Minibinder variants against FMN-dependent NADH:quinone oxidoreductase

The target was FMN-dependent NADH:quinone oxidoreductase.

Target sequence: MSKLLVVKAHPLTKEESRSVRALETFLASYRETNPSDEIEILDVYAPETNMPEIDEELLSAWGALRAGAAFETLSENQQQKVARFNELTDQFLSADKVVIANPMWNLNVPTRLKAWVDTINVAGKTFQYTAEGPKPLTSGKKALHIQSNGGFYEGKDFASQYIKAILNFIGVDQVDGLFIEGIDHFPDRAEELLNTAMTKATEYGKTF

Starting binder sequence: GELTPEERAALEEEIAAEIAELRELAEEGKTDREKRIEFYERANALLQLASKYGIMTFVYQILALLQ

The two are predicted to dock like this:
Amino acid sequence: MSKLLVVKAHPLTKEESRSVRALETFLASYRETNPSDEIEILDVYAPETNMPEIDEELLSAWGALRAGAAFETLSENQQQKVARFNELTDQFLSADKVVIANPMWNLNVPTRLKAWVDTINVAGKTFQYTAEGPKPLTSGKKALHIQSNGGFYEGKDFASQYIKAILNFIGVDQVDGLFIEGIDHFPDRAEELLNTAMTKATEYGKTF
Amino acid sequence: GELTPEERAALEEEIAAEIAELRELAEEGKTDREKRIEFYERANALLQLASKYGIMTFVYQILALLQ
């Protein structure tokens, strides 16, 4: 029995998002193949997720803590943000497998996916400082990155390279990509390209 | 694994004392490779201990030494 964390990083549904459609196709196949696995869905755009961002309030909280302030002396909002940030780190640490689904927006990942990435790049939990520089602290995890691109990049875009690099940095060495590509540039091939992507999503569900 | 209030207070005192020693060791490690290696080993071990018991103020203080 494995634990799968799903990071859904699109505000729209499968009817309007190709990455969400591929994610749901993957999950249908995954559930059939892995009926005993635990699946936890983190929707970074859902209000209840309460995704923290590194902002003035959080930076001030961390600064006070580094200077020796007791946690209980922080404002209620600061306490909640620090706690939520740490909860997201622990959620990632508890997972054996991670699936990330996002569109490419402006050659990069959506803002809230980057906010989630900030919660999993944590000294002492996912990597550590050593005399020889930073070293990863996680092991045994694997990831699938599902991303929709208007054109054909084949994993050479900044967004997918960044996701792979940050995951490698914390010790996730097996990072596969499922890219839904080219439809905006070649709309006359939309049915073909979508069907190919959904077939790959099904295949990943069986094998991931 | 949950600590009584008395056990937690004792642990916090021990961690605070170790942090003070780590500050000195970090300074020595600027010019002594063996001291630098010792610093990182002890600082990371202390960070894991403070994190295990959720002692947030010390977690962040130790992180500041490591950065």
């Amino acid at each position: 029995m494995s634990k799968l964390l799903v990071v859904k990083a699109h505000p729209l549904t499968k009817e309007e998002s190709r990455s969400v459609r591929a994610l749901e196709t993957f999950l249908a196949s995954y559930r059939e193949t892995n009926p005993s696995d635990e699946i936890e869905i983190l929707d970074v755009y859902a209000p209840e997720t309460n995704m923290p961002e590194i902002d003035e309030e959080l930076l001030s909280a961390w600064g006070a803590l580094r200077a020796g302030a007791a946690f209980e002396t922080l404002s209620e909002n600061q306490q909640q943000k620090v706690a939520r940030f740490n909860e997201l780190t622990d959620q990632f640490l508890s997972a054996d497998k991670v699936v990330i689904a996002n569109p490419m927006w402006n050659l990069n990942v959506p803002t809230r996916l980057k906010a989630w990435v900030d919660t999993i790049n944590v000294a002492g939990k996912t990597f550590q400082y050593t005399a020889e520089g930073p070293k990863p602290l996680t092991s045994g995890k694997k990831a699938l990155h599902i991303q929709s691109n208007g054109g054909f990049y084949e994993g050479k875009d900044f967004a997918s390279q960044y996701i792979k690099a940050i995951l490698n940095f914390i010790g996730v060495d097996q990072v596969d990509g499922l890219f839904i590509e080219g439809i905006d540039h070649f709309p006359d091939r939309a049915e073909e390209l979508l069907n190919t992507a959904m077939t790959k999503a099904t295949e990943y569900g069986k094998t991931f | 694994g949950e600590l009584t209030p008395e056990e937690r207070a004792a642990l916090e005192e021990e961690i605070a004392a170790e942090i003070a020693e780590l500050r000195e060791l970090a300074e020595e490690g600027k010019t002594d490779r063996e001291k630098r290696i010792e610093f990182y080993e002890r600082a990371n071990a202390l960070l894991q201990l403070a994190s295990k018991y959720g002692i947030m103020t010390f977690v962040y203080q130790i992180l500041a030494l490591l950065q």

All structures and binding outcomes described here were computed, and none was measured.

The first variant changed the binder by Thr57Ala, in helix 3. The starting design had no reliably modelled position on the target, so no contacts could be assigned to Thr57. What followed for predicted binding was no net effect, and the start remained the running best. The pose was still uncertain without the threonine's hydroxyl and methyl groups.

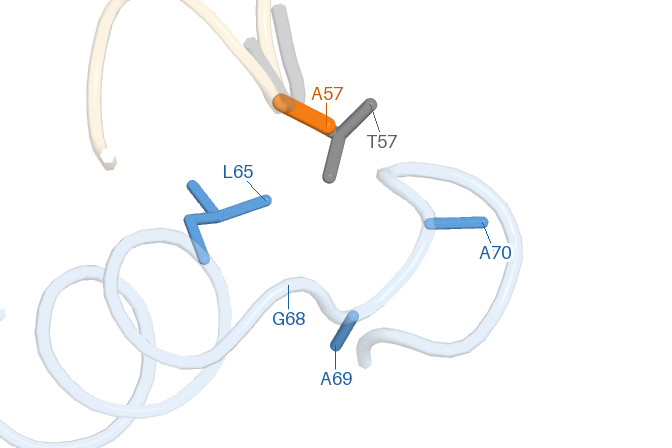
Thr57Ala near target Leu65, Gly68, Ala69 and Ala70, with the old side chain in gray, the new one in orange and target residues in blue. These views use one predicted model apiece and draw its polar contacts as dashes; the text goes by what most predictions agree on, which may be fewer bonds.

Tyr40Ser replaced an aromatic residue in helix 2, whose partners were likewise unknown, with a small polar one. It was predicted to be unfavorable for binding. No dependable pose emerged, though the loss of a broad packing surface was a plausible cause.

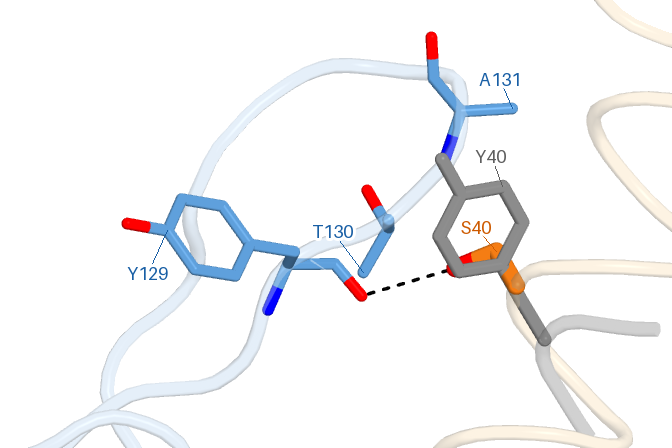
Tyr40Ser with target Tyr129, Thr130 and Ala131.

Tyr40Ile put a branched aliphatic side chain at the same position. In terms of predicted binding, it made the binder inferior to the running best, and the pose stayed unresolved. Together with the serine result, this suggested that the size or shape of tyrosine mattered beyond simple hydrophobicity.

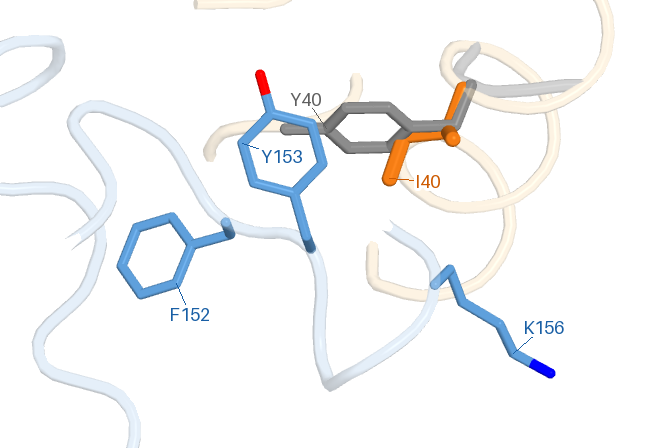
Tyr40Ile with target Phe152, Tyr153 and Lys156, the old binder overlaid on the new pose.

Leu66Gly removed a side chain at the end of helix 3, again with no established contacts. Judged against the running best, it conferred diminished binding in the prediction. Glycine offers little packing surface and tends to fray helices, but the model was too uncertain to confirm either explanation.

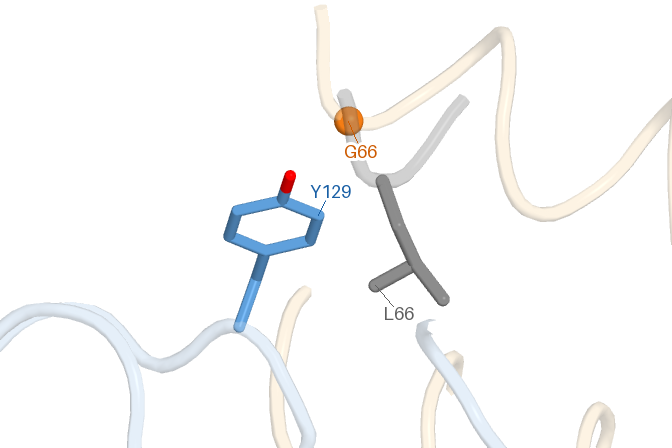
Leu66Gly with target Tyr129.

Tyr60Val/Leu66Trp shrank one helix 3 side chain and enlarged another, neither with known partners. The computed effect on binding was unfavorable. This variant could not be placed reliably either, and the loss could not be assigned to one substitution.

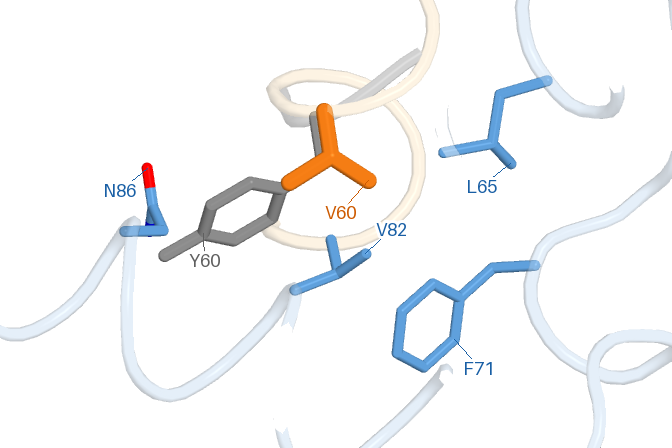
Tyr60Val with target Leu65, Phe71, Val82 and Asn86, the old binder overlaid on the new pose.

Ser51Asp introduced a negative charge in helix 2, where the serine's contacts were undefined. Predicted binding improved, and the variant became the running best. The binder now adopted a credible pose, with Asp51 just grazing target Lys125. Attraction between the opposite charges may have helped to position it, although so light a contact was only a partial explanation.

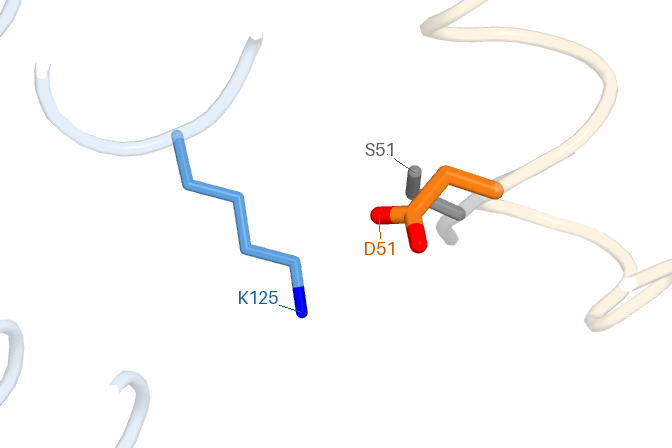
Ser51Asp with target Lys125.

Tyr40Trp/Thr57Asn altered two parts of that interface. Binder Tyr40 had rested against target Tyr129, Thr130 and Ala131, while binder Thr57 had touched target Gly68 and hydrogen-bonded to the backbone of target Leu65 and Gly68. What followed for predicted binding was a large impairment, and the pose became uncertain again. The bulkier indole may have fitted poorly, but neither substitution was tested alone.

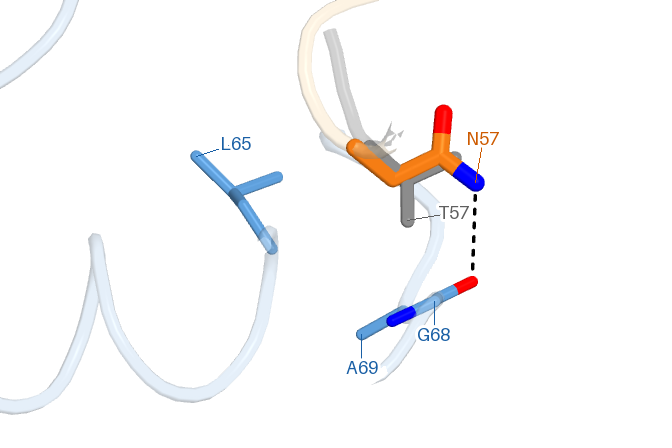
Thr57Asn with target Leu65, Gly68 and Ala69.

Leu63Arg/Leu66Arg replaced two helix 3 leucines that had lain against target Ala123 and Tyr129, respectively. The pair was predicted to be unfavorable for binding, and the binder no longer had a well-defined position. Long, charged side chains probably suited these nonpolar contacts poorly, though their separate effects were unknown.

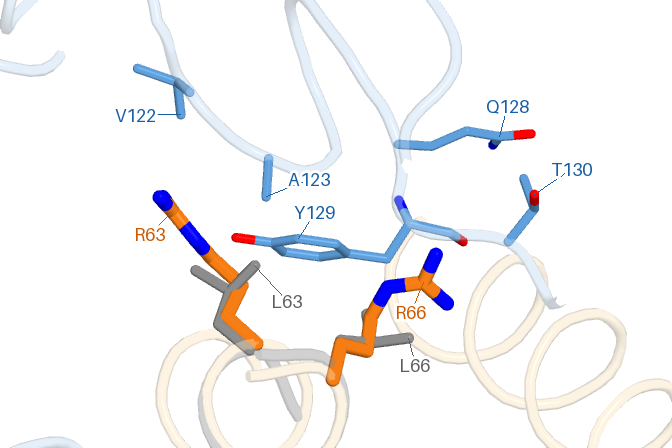
Leu63Arg/Leu66Arg overlaid on the earlier design's pose, with target Val122, Ala123, Gln128, Tyr129 and Thr130.

Ile37Met changed a helix 2 residue that had only brushed target Ala131. In modelled binding, it left the binder on par with the running best and was not carried forward. Methionine made the same marginal contact, which may explain the indifference. A salt bridge also appeared between binder Asp51 and target Lys125, without a net benefit.

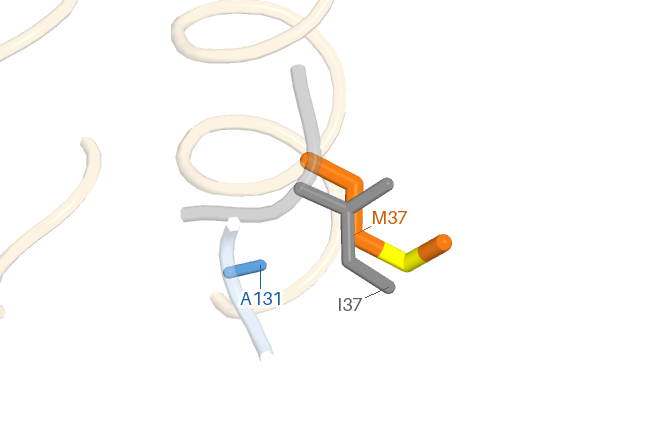
Ile37Met with target Ala131.

Phe58Gly removed from helix 3 a large ring that had made no consistent contact with the target. Judged against the running best, it conferred greatly improved predicted binding and was kept alongside Ser51Asp. Gly58 had no steady partner either, but the binder shifted. Its Arg23 now met target Ala67, its Arg33 hydrogen-bonded to the backbone of target Ala131, and its Ile37 settled against that alanine. Binder Tyr40 left target Thr130 and Ala131, and binder Met56 left target Phe71. The benefit was presumably indirect, with the loss of bulk allowing the helices to sit differently.

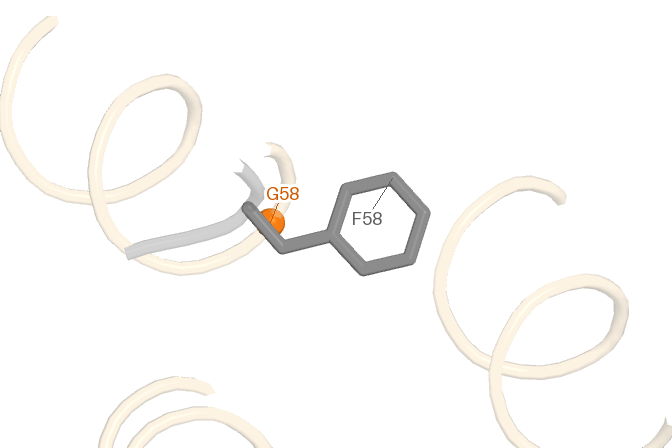
Phe58Gly with the old binder overlaid on the new pose and no target residue near enough to draw.

Thr57Asn/Gln67Arg changed helix 3 and the binder's C-terminal residue. In the shifted pose, Thr57 had touched target Ala70 and hydrogen-bonded to target Glu72 and the backbone of target Phe71. Gln67 had leaned on target Trp62 and hydrogen-bonded to target Arg66. The computed effect on binding was favorable, and both substitutions were carried forward. Asn57 retained only the backbone bond to Phe71, and Arg67 only the contact with Trp62, so the contacts did not readily explain the gain. Arginine can interact well with an aromatic ring, but neither substitution could be credited individually. Thr57Asn had now appeared in both a losing and a winning pair, on different backgrounds.

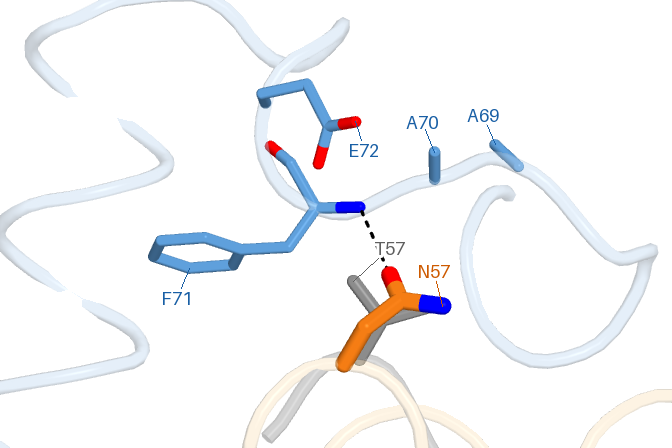
Thr57Asn with target Ala69, Ala70, Phe71 and Glu72.

Arg33Met/Ala64Tyr replaced the helix 2 arginine bonded to the backbone of target Ala131 and a helix 3 alanine nestled against target Trp62, Leu65 and Arg66. Predicted binding deteriorated sharply. Met33 found no lasting contact, and binder Asn44 lost its packing against target Gln128. Tyr64 kept the alanine's neighbors and added hydrogen bonds to target Trp62 and, through its own backbone, target Arg66. The lost arginine bond, crowding by the larger ring, or both may have outweighed those additions.

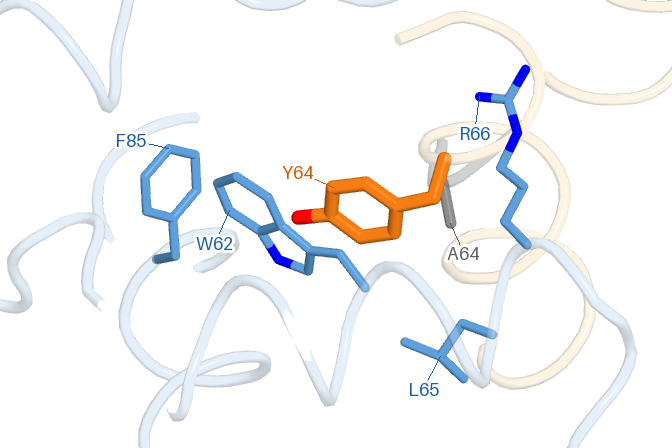
Ala64Tyr with target Trp62, Leu65, Arg66 and Phe85.

The binder was next changed by Leu65Tyr, where the helix 3 leucine had pressed against target Arg66 and bonded to it through the binder's backbone. A large impairment of predicted binding followed. Tyr65 still touched Arg66 but hydrogen-bonded to that residue's backbone. Binder Arg23 moved its hydrogen bond from the backbone of target Arg66 to that of Ala67, binder Tyr60 lost target Leu65, and binder Asp51 came near the like-charged target Asp90. The tyrosine may have displaced Arg23 and disturbed the wider fit.

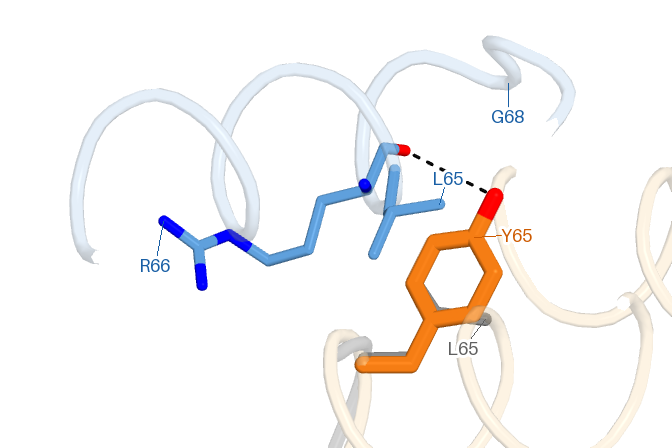
Binder Leu65Tyr with target Leu65, Arg66 and Gly68.

Arg23Phe/Arg67Met exchanged two arginines for nonpolar residues. Arg23, in helix 1, had bonded to the backbone of target Arg66 and touched target Ala67, while Arg67 had rested on target Trp62. The pair was predicted to be strongly unfavorable for binding. Phe23 had no stable partner, Met67 lay against target Tyr129, and the pose moved. Binder Tyr40 regained target Thr130 and Ala131, and binder Asn44 bonded to the backbone of target Tyr129. However, binder Arg33 and Ile37 lost their hold on target Ala131, as did binder Asn57 on target Phe71. One or both arginines probably helped to maintain the earlier orientation.

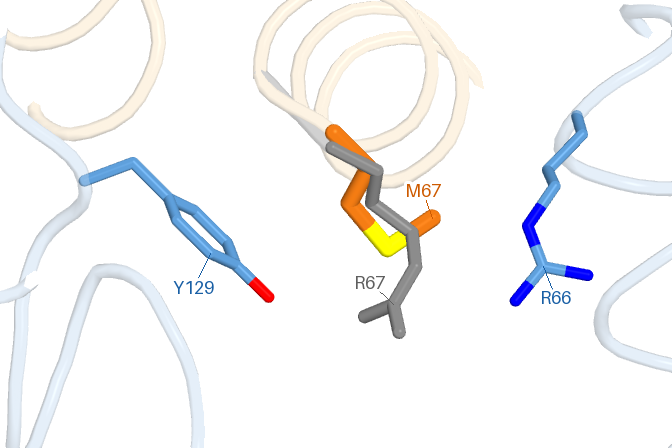
Arg67Met with target Arg66 and Tyr129, the old binder overlaid on the new pose.

Arg67Ile changed only the terminal residue that had contacted target Trp62. In terms of expected binding, it made the binder far inferior to the running best. Like methionine, isoleucine ended up against target Tyr129. This substitution isolated position 67 and suggested that aliphatic packing on Tyr129 was a poor replacement for the arginine's contact with Trp62.

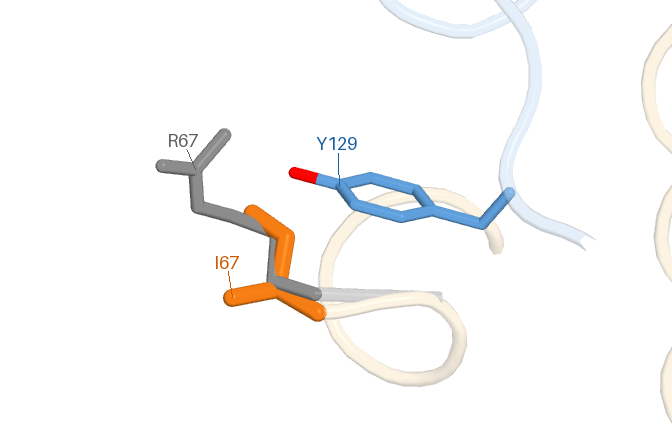
Arg67Ile with target Tyr129, the old binder overlaid on the new pose.

Tyr60Leu/Leu65Val shortened two helix 3 side chains. Binder Tyr60 had spanned target Leu65, Phe71, Val82 and Asn86, and binder Leu65 had held target Arg66 through packing and a backbone hydrogen bond. Judged against the running best, the pair conferred greatly diminished predicted binding. Leu60 no longer reached target Leu65, and Val65 kept the packing but lost the bond. New hydrogen bonds from binder Asn44 to the backbone of target Tyr129 and from binder Asn57 to target Glu72 did not compensate. Reduced hydrophobic coverage and valine's weaker preference for helices were both possible causes.

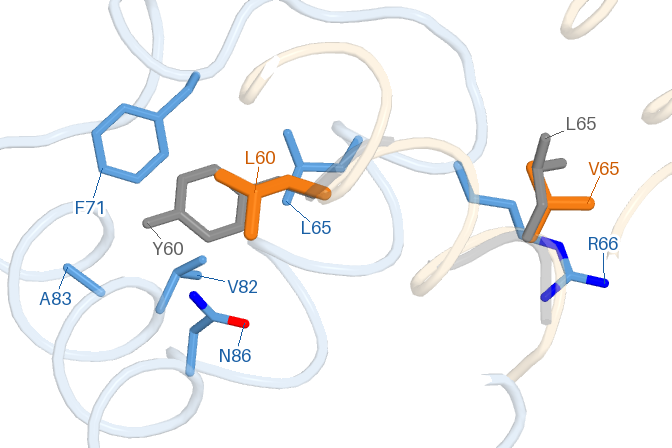
Tyr60Leu/Leu65Val with target Leu65, Arg66, Phe71, Val82, Ala83 and Asn86.

The best design overall carried Ser51Asp/Thr57Asn/Phe58Gly/Gln67Arg. It was predicted to bind far better than the start, with a confidently modelled interface.

Final binder sequence: GELTPEERAALEEEIAAEIAELRELAEEGKTDREKRIEFYERANALLQLADKYGIMNGVYQILALLR

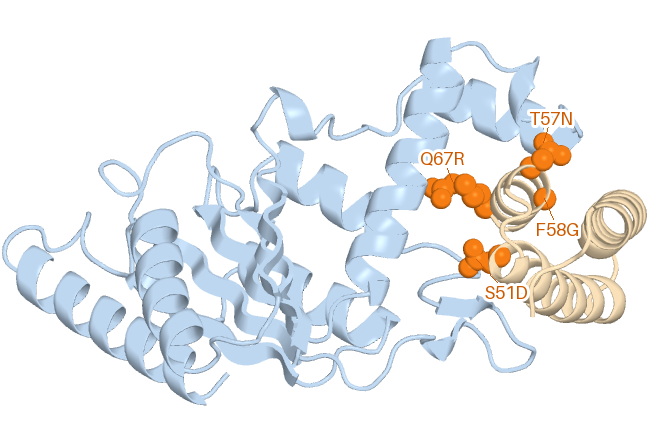
The whole final complex, with the target in pale blue, the binder in pale orange and side chains that differ from the start as orange spheres.

Against this target, the predictions favored a binder whose helix 3 covered the patch around target Trp62, Leu65, Arg66 and Phe71. The preferred binder residues were a broad aromatic Tyr60, a small Ala64 and a leucine at 65, followed by Arg67 against the target tryptophan. Binder Leu63 and Leu66 added nonpolar contacts with target Lys125 and Ala123. On helix 2, Tyr40 met target Tyr129, Asn44 bonded to target Gln128, and Ile37 and Leu47 covered target Ala131 and Gly124.

The favored design also used polar side chains to hold the target's backbone: binder Arg23 at target Arg66, Arg33 at Ala131, Asn57 at Phe71, and Gln61 at Gly68 and Ala69. Aspartate at binder position 51 and glycine at 58 each improved predicted binding, although neither made a steady contact in the final interface.

The predictions argued against serine or isoleucine at binder position 40, phenylalanine at 58, tyrosine at 65, glycine at 66 and isoleucine at 67. On the weaker evidence of paired substitutions, they also discouraged nonpolar residues at 23 and 33, smaller side chains at 60, bulk at 64 and positive charge at 63 and 66.